The target is a bacterial AraC family transcriptional regulator: MKHALEHILNHYQDSFRIEDLAQLVKMSVPSFHRNFKEITGMSPIQFQKQLRLQEARRLLLSGSENAADAAFQVGYESPTQFSREYSRMFGVPPKEDMKRFKVTRDRIRQLFDRIGVPGV

The starting nanobody, numbered sequentially along its chain, is: QVQLVEYGGGSVQAGGYLRLSCVASGSISSLSRMGWYRQAPGKERELVASINKDGRTNYADSVKGRFTISRDNAKNTVYLQMNSLKPEDTAVYYCAAVLPGYRPLIYWGQGTQVTVSS

Predicted starting complex, target first:
């Protein structure tokens, strides 16, 4: 099971077949699904979605990517599908999440400027 | 490190065609998705077409049926065949490629101008 987890962690941008992952760890497909859920608490497809959306959020909030570029980078084919799934997982659309984070960061920076703390 | 260079941009009359190519070089043994973006003056950059590692394609609605993306993995090259060009297709076209991993990276070309006149 370790090799299947490592494969997904490093290639979640690409589609994968469950049969190929099961073969990689020498298990039947039903046995693979059961063991994967026991270890991770979710299906392989749900795990991939978690990885994609968590990394996309990290990219957006770090300021390094816009929403469309982050979606492409983590393997979403459609910006509309990305926005819908992002909102479902995080409770806020990608652009609004970026806006709220920027506003909070700017307010913290202004506070530090008022009290004389350098380099925020 | 991955470098992308676009070729094939230029000026063409409406109804014409162009073929763009993008050549990848550097640490490219495992590129994931590749695609073409465009940015017109005063507009946000938009995804025009993408092609996955397995060859599956996607297109923006505005270009579907007119543009075709294809990929030659042996040459590390992605192509965009643009047919039935319209003035609205005028933009700088950028190649993009994803290097897969736990924290994937996206690389951009410098862009090539496409101008469609009526």
């Amino acid at each position: 099971m370790k090799h299947a987890l490592e494969h997904i962690l490093n290639h979640y941008q690409d589609s994968f077949r469950i049969e190929d992952l099961a073969q990689l760890v020498k298990m039947s497909v039903p046995s693979f699904h059961r063991n994967f859920k026991e270890i991770t608490g979710m299906s392989p497809i749900q795990f991939q979605k978690q990885l994609r959306l968590q990394e996309a959020r990290r990219l957006l909030l770090s300021g390094s990517e816009n929403a469309a570029d982050a979606a492409f980078q983590v393997g979403y084919e459609s910006p509309t599908q990305f926005s819908r799934e992002y909102s479902r997982m995080f409770g806020v659309p990608p652009k609004e999440d970026m806006k709220r984070f920027k506003v909070t960061r700017d307010r913290i920076r202004q506070l530090f400027d008022r009290i004389g703390v350098p380099g925020v | 490190q991955v470098q992308l260079v676009e070729y094939g941009g230029g000026s063409v009359q409406a109804g014409g065609y162009l073929r763009l190519s993008c050549v990848a070089s550097g640490s490219i043994s495992s590129l994931s998705r590749m695609g073409w973006y465009r940015q017109a003056p005063g507009k946000e950059r938009e995804l025009v077409a993408s092609i996955n590692k397995d060859g599956r394609t996607n297109y923006a609605d505005s270009v579907k049926g007119r543009f075709t993306i294809s990929r030659d993995n042996a040459k590390n090259t992605v192509y965009l065949q643009m047919n039935s060009l319209k003035p609205e297709d005028t933009a700088v076209y950028y190649c993009a490629a994803v290097l897969p991993g736990y924290r994937p990276l996206i690389y951009w070309g410098q862009g090539t101008q496409v101008t469609v006149s009526s």

All structures and effects on binding are computed estimates, and none has been tested by experiment.

The first step makes S50N in CDR2 of the starting nanobody, the initial template, where Ser50 only grazes target Phe72. With S50N, predicted binding holds about steady. Asn50 and binder Ala96 now rest on Phe72, and binder Asn58 hydrogen-bonds to the backbone of target Glu77, but binder Leu47 leaves Phe72. Gains and losses may cancel, and the template keeps Ser50.

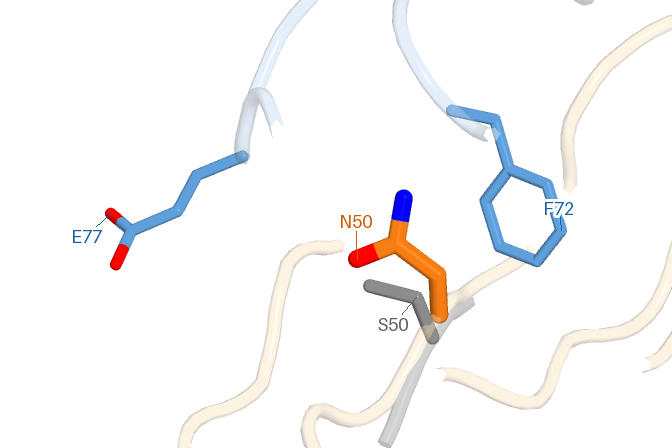
S50N beside target Phe72 and Glu77, with the old side chain gray, the new one orange and target residues blue. Here and below, any dashes link polar atoms that lie close in one sampled model; a bond that most other predictions lack is treated as absent in the text.

Step 2 makes D54T in CDR2, where Asp54 hydrogen-bonds to target Ser15. Modeling D54T suggests poorer binding to the target. Thr54 finds no lasting partner, and binder Asn52 loses its hydrogen bond to target Glu77. The branched threonine probably cannot reach Ser15 as the carboxylate does. Asp54 stays.

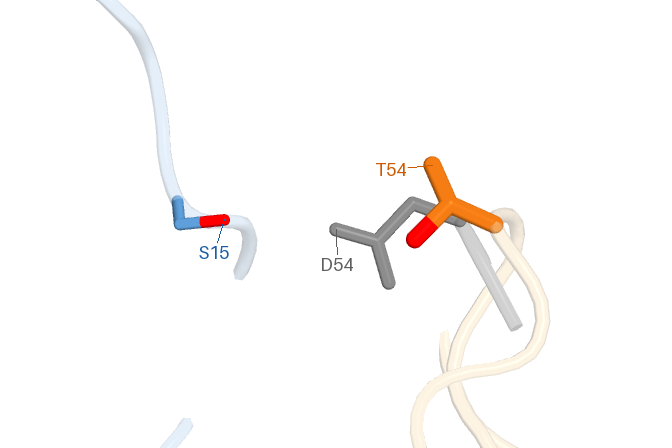
D54T shown with target Ser15.

Step 3 combines N52K in CDR2 with G101M in CDR3. Asn52 hydrogen-bonds to target Glu77, while the Gly101 backbone bonds to target Gln13 and the backbone of target Asn10. Binding under this pair is predicted to be severely impaired. The variant cannot be placed reliably on the target, so there are no contacts to explain the loss, and neither substitution can be blamed alone. Both are dropped.

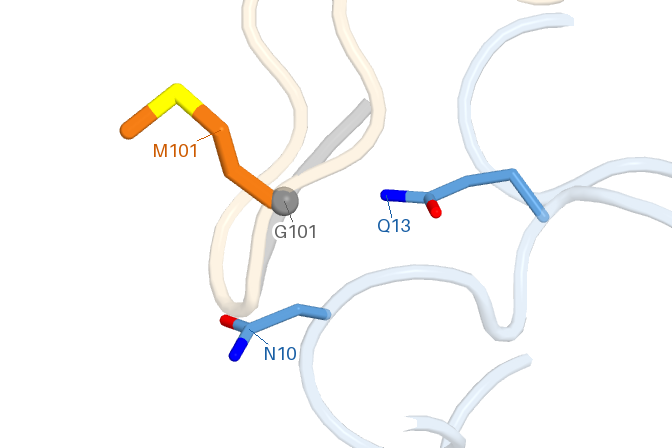
G101M shown with target Asn10 and Gln13.

Step 4 pairs N52S with Y102R. Asn52 bonds to target Glu77, and Tyr102 in CDR3 lies against target Leu9 while its backbone bonds to target Tyr12. This variant's predicted affinity is higher than the template's. Ser52 has no stable contact, and Arg102 keeps those of the tyrosine. Binder Arg33 and Arg56 now lean on Glu77, and binder Asn58 bonds to its backbone, although Arg33 gives up target Gly75 and its bonds to the backbone of target Phe72 and Tyr76. The regrouping around Glu77 may explain the gain, which belongs to the pair. This variant becomes the template.

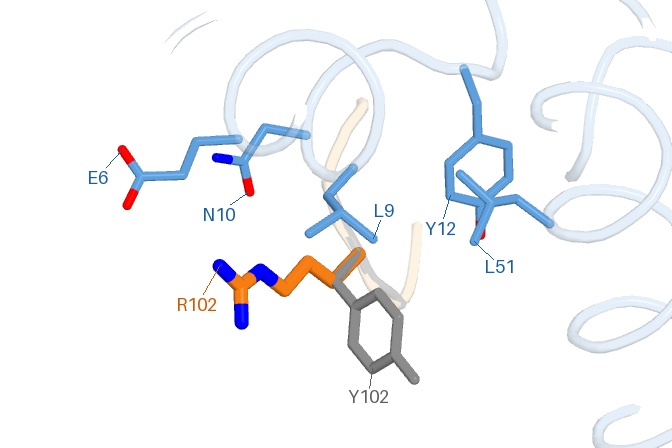
Y102R among target Glu6, Leu9, Asn10, Tyr12 and Leu51.

Step 5 makes A96I, R102E and I106N, all in CDR3. In the template, Ala96 touches target Phe72, Arg102 meets target Leu9 and Tyr12, and Ile106 covers target Phe72 and Gln73. The variant gives a large loss in predicted affinity, and no trustworthy bound structure emerges. Crowding at 96, charge reversal at 102 and lost hydrophobic surface at 106 are all plausible causes that cannot be separated here. The template is unchanged.

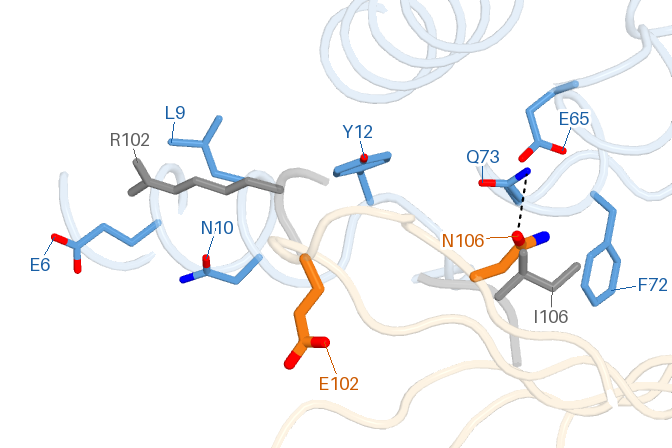
I106N and R102E with target residues including Leu9, Tyr12, Phe72 and Gln73.

Step 6 makes I106L alone, replacing the isoleucine that covers target Phe72 and Gln73. In the model, the I106L variant seems to bind more strongly than the template. Leu106 keeps these contacts and also reaches target Asp69, and the backbone of binder Pro104 recovers a hydrogen bond to Gln73 seen in the starting design. Leucine is similarly hydrophobic but branches farther from the backbone, which probably fits this surface better. I106L joins the template.

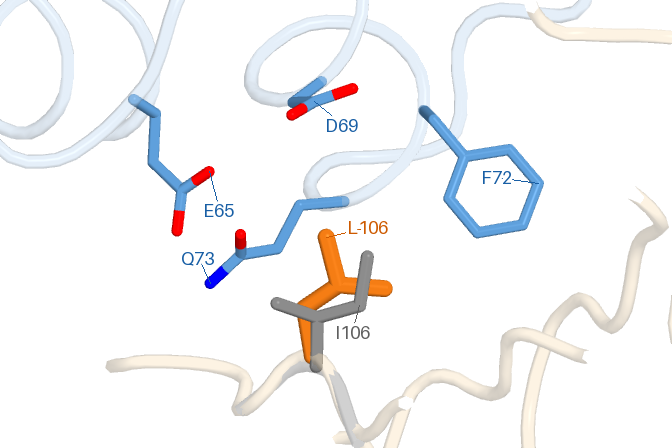
I106L beside target Glu65, Asp69, Phe72 and Gln73.

Step 7 makes R103Q in CDR3, where Arg103 lies against target Arg58 despite their shared positive charge. With R103Q, computed binding is essentially level. Gln103 contacts target Glu55 and Arg58. Any relief from repulsion may be offset by weaker attraction to the acidic Glu55. Arg103 is retained.

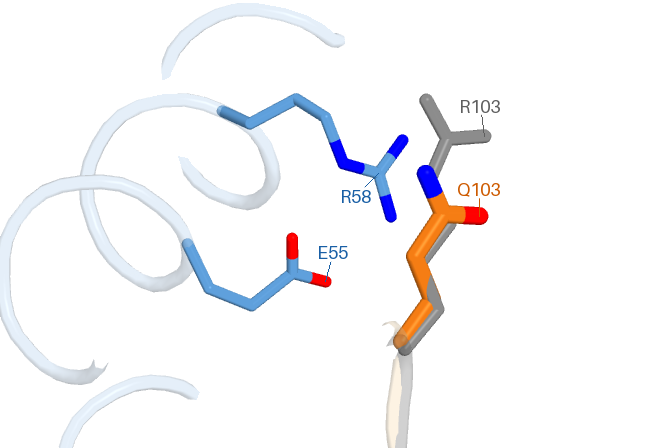
R103Q shown with target Glu55 and Arg58.

Step 8 makes G101E, at the glycine whose backbone bonds to target Asn10 and Gln13. Modeling G101E suggests much poorer binding. Glu101 keeps the bond to Gln13 but loses the one to Asn10, while binder Arg103 gains contact with target Glu55. The loop probably needs a close approach or a backbone shape that glycine allows most easily. Gly101 stays.

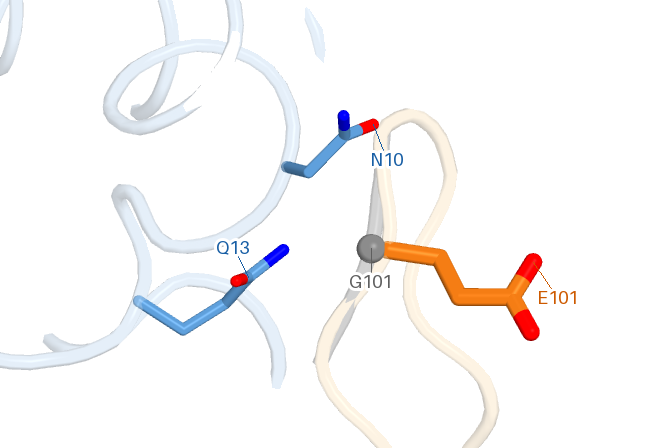
G101E beside target Asn10 and Gln13.

Step 9 makes R33K in CDR1. In the current template, Arg33 lies across target Phe72, Gly75 and Glu77. Binding under R33K is predicted to be roughly preserved. Lys33 still touches Phe72 and trades the other contacts for a hydrogen bond to the backbone of target Tyr76, while binder Arg103 again meets target Glu55. The exchange appears even, and the template keeps Arg33.

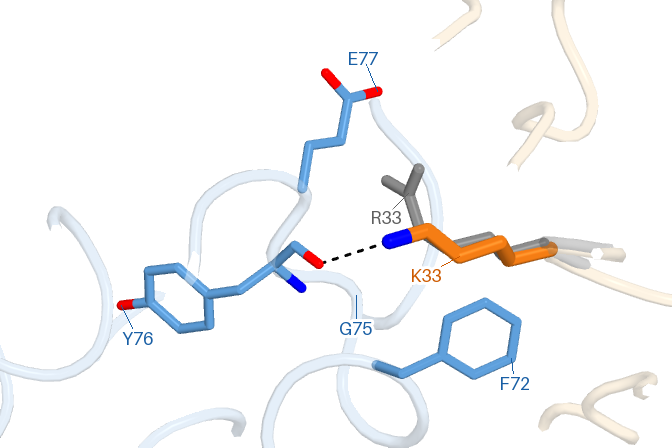
R33K with target Phe72, Gly75, Tyr76 and Glu77.

Step 10 makes S32G in CDR1, where Ser32 hydrogen-bonds to target Asp14. The variant's modeled affinity is lower than the template's. Gly32 hardly reaches Asp14, and binder Lys53, Ala96 and Val98 lose their packing against target Asp14, Phe72 and Gln73, respectively. A new bond from binder Asn58 to target Glu77 does not compensate. The serine hydroxyl likely helps seat the wider interface, and Ser32 is kept.

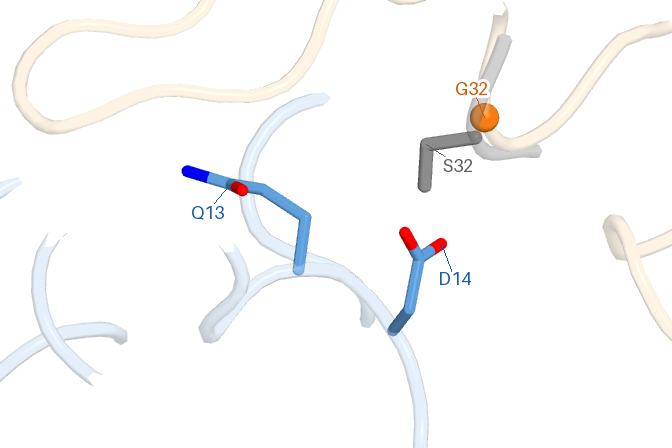
S32G beside target Gln13 and Asp14.

Step 11 combines K53G and G101S. Lys53 in CDR2 rests on target Asp14, and Gly101 bonds through its backbone to target Asn10 and Gln13. The pair brings a steep loss in predicted affinity. Gly53 only brushes Asp14, whereas Ser101 retains the backbone bonds. Removing a positive side chain beside Asp14 could be responsible, as could strain at 101 that the contacts do not reveal. Neither substitution is carried forward.

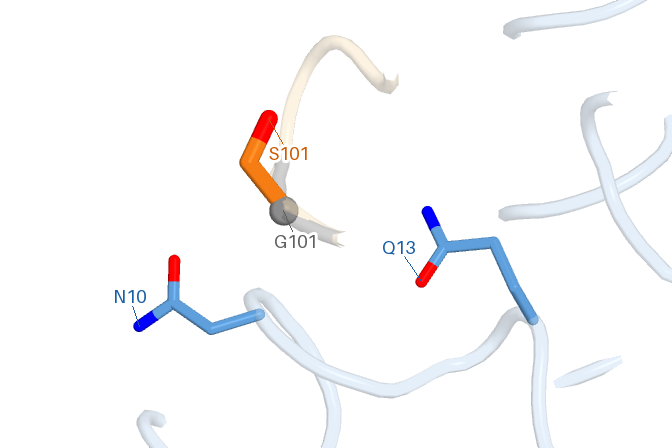
G101S with target Asn10 and Gln13.

Step 12 makes N58Q in CDR2, where the template's Asn58 now only skims target Glu77 and Ser78. The N58Q variant is expected to bind about as strongly as the template. Gln58 settles against Glu77, binder Arg33 forms a salt bridge with that residue, and binder Arg103 touches target Glu55. The contacts do not explain why these additions bring no benefit. Asn58 remains.

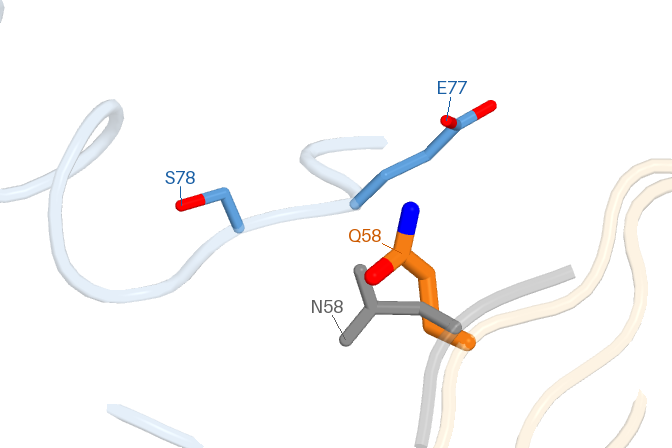
N58Q beside target Glu77 and Ser78.

Step 13 makes N58K at the same asparagine on the fringe of target Glu77 and Ser78. With N58K, predicted binding changes little. Lys58 makes only marginal contact with Glu77, suggesting that an opposite charge nearby adds little without a well-placed salt bridge. The template stays as it is.

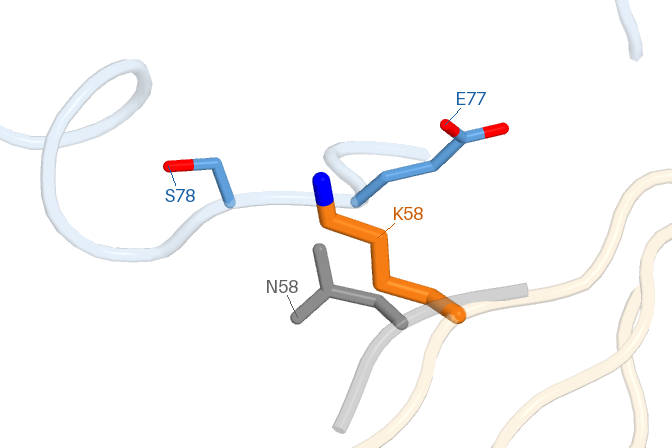
N58K beside target Glu77 and Ser78.

Step 14 combines R33I, N58Y and L105T, one in each CDR. Arg33 spans target Phe72, Gly75 and Glu77, Asn58 skims target Glu77 and Ser78, and Leu105 grazes target Gln73. Modeling the combination suggests better binding. Ile33 covers the same residues as the arginine, Tyr58 lies along target Glu77, Ser78 and Pro79, and Thr105 stays peripheral. Binder Leu47 also meets Pro79, while binder Ser50 bonds to the Glu77 backbone and binder Ser52 rests against Glu77. Broader packing over this stretch is a likely reason, though no single substitution can take the credit. All three enter the template.

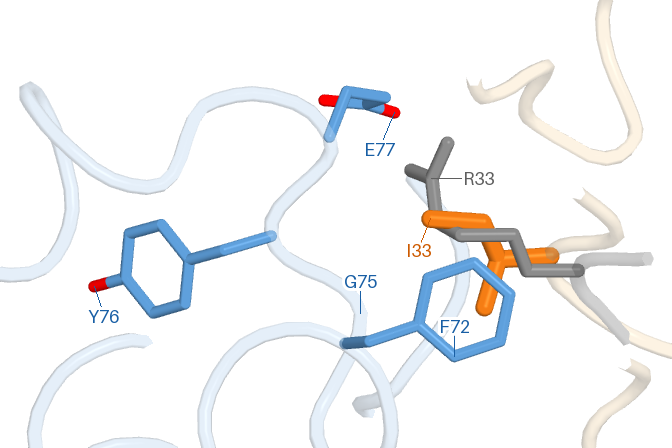
R33I with target Phe72, Gly75, Tyr76 and Glu77.

Step 15 makes A96F, where the methyl group of Ala96 touches target Phe72. Binding under A96F is predicted to be badly impaired. Phe96 still meets Phe72, but binder Leu106 loses that contact, binder Pro104 loses its bond to target Gln73, and binder Ser52 leaves target Glu77. The large ring probably overfills the space and displaces its neighbors. Ala96 stays.

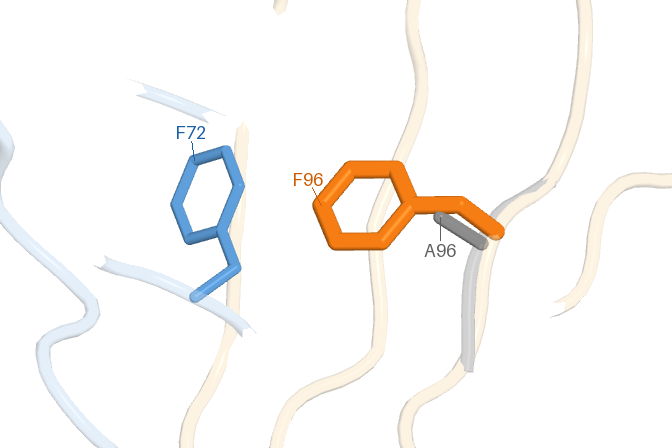
A96F shown with target Phe72.

Step 16 makes S32E, at the serine that hydrogen-bonds to target Asp14. The variant's computed affinity is far lower than the template's. Glu32 has no consistent partner, and the nanobody sits differently on the target. Losing the hydroxyl and bringing a longer, negative side chain toward Asp14 probably disfavors the original arrangement. The template keeps Ser32.

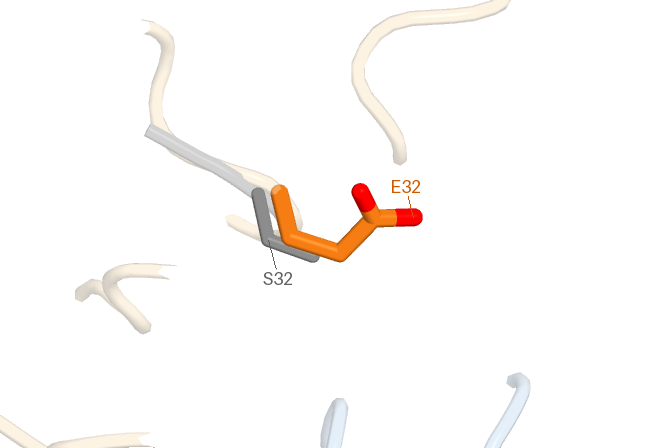
S32E, with the old binder overlaid on the new pose and no target residue near enough to draw.

Step 17 pairs R102F and P104S in CDR3. Arg102 contacts target Leu9 and Tyr12, while Pro104 sits against target Gln13, Glu55 and Gln73 and bonds to Gln73 through its backbone. The variant comes out near parity in predicted affinity. Phe102 keeps the arginine's contacts. Ser104 loses the packing against Glu55 and Gln73 but keeps the rest and adds a bond to the Gln73 backbone, and binder Ser52 bonds to target Glu77. New polar contacts may balance the lost packing. Neither substitution is adopted.

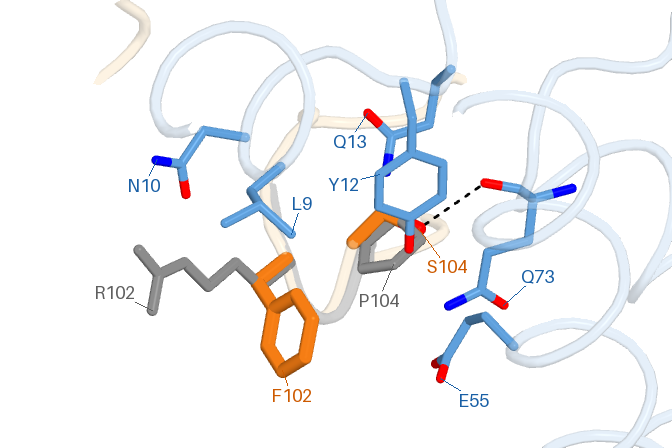
P104S and R102F with target Leu9, Asn10, Tyr12, Gln13, Glu55 and Gln73.

The best design overall is the template from step 14, carrying R33I, N52S, N58Y, Y102R, L105T and I106L. Its interface is modeled with confidence, and it is predicted to bind far better than the starting nanobody.

Its sequence is: QVQLVEYGGGSVQAGGYLRLSCVASGSISSLSIMGWYRQAPGKERELVASISKDGRTYYADSVKGRFTISRDNAKNTVYLQMNSLKPEDTAVYYCAAVLPGRRPTLYWGQGTQVTVSS

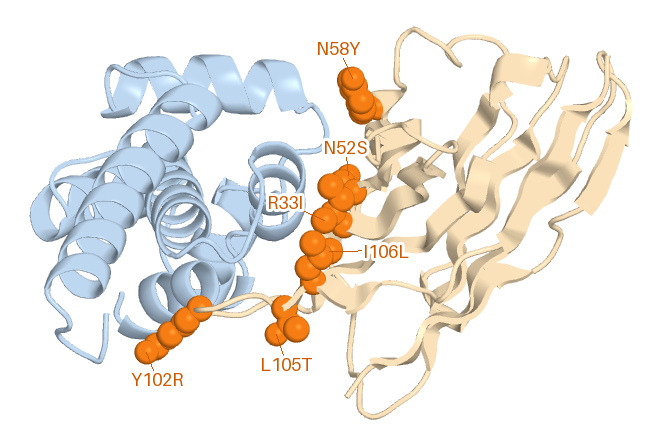
The whole final complex, with the target pale blue, the binder pale orange and side chains that differ from the start as orange spheres.

The predictions favor a close-fitting, largely hydrophobic surround for target Phe72 and Gln73, built from binder Ile33, Tyr37, Ala96, Val98 and Leu106. Position 96 does best small, and leucine is preferred to isoleucine at 106. Nearby, framework Arg45 and Trp108 supply a salt bridge and packing to target Asp69. The stretch from target Glu77 to Pro79 is best covered by binder Leu47, Ser50, Ser52, Arg56 and the aromatic Tyr58, although the gains involving positions 33, 52, 58 and 102 appear only in combinations.

Around target Asn10 to Ser15, the predictions favor precise polar contacts from the binder: the Ser32 hydroxyl and probably the Lys53 charge for Asp14, Asp54 for Ser15, and glycine at 101 for backbone bonds to Asn10 and Gln13. Binder position 102 is more permissive, since tyrosine, arginine and phenylalanine all reach target Leu9, and position 103 accepts arginine or glutamine. The models argue against a side chain at 101, a bulky ring at 96, glycine or glutamate at 32, and threonine in place of Asp54.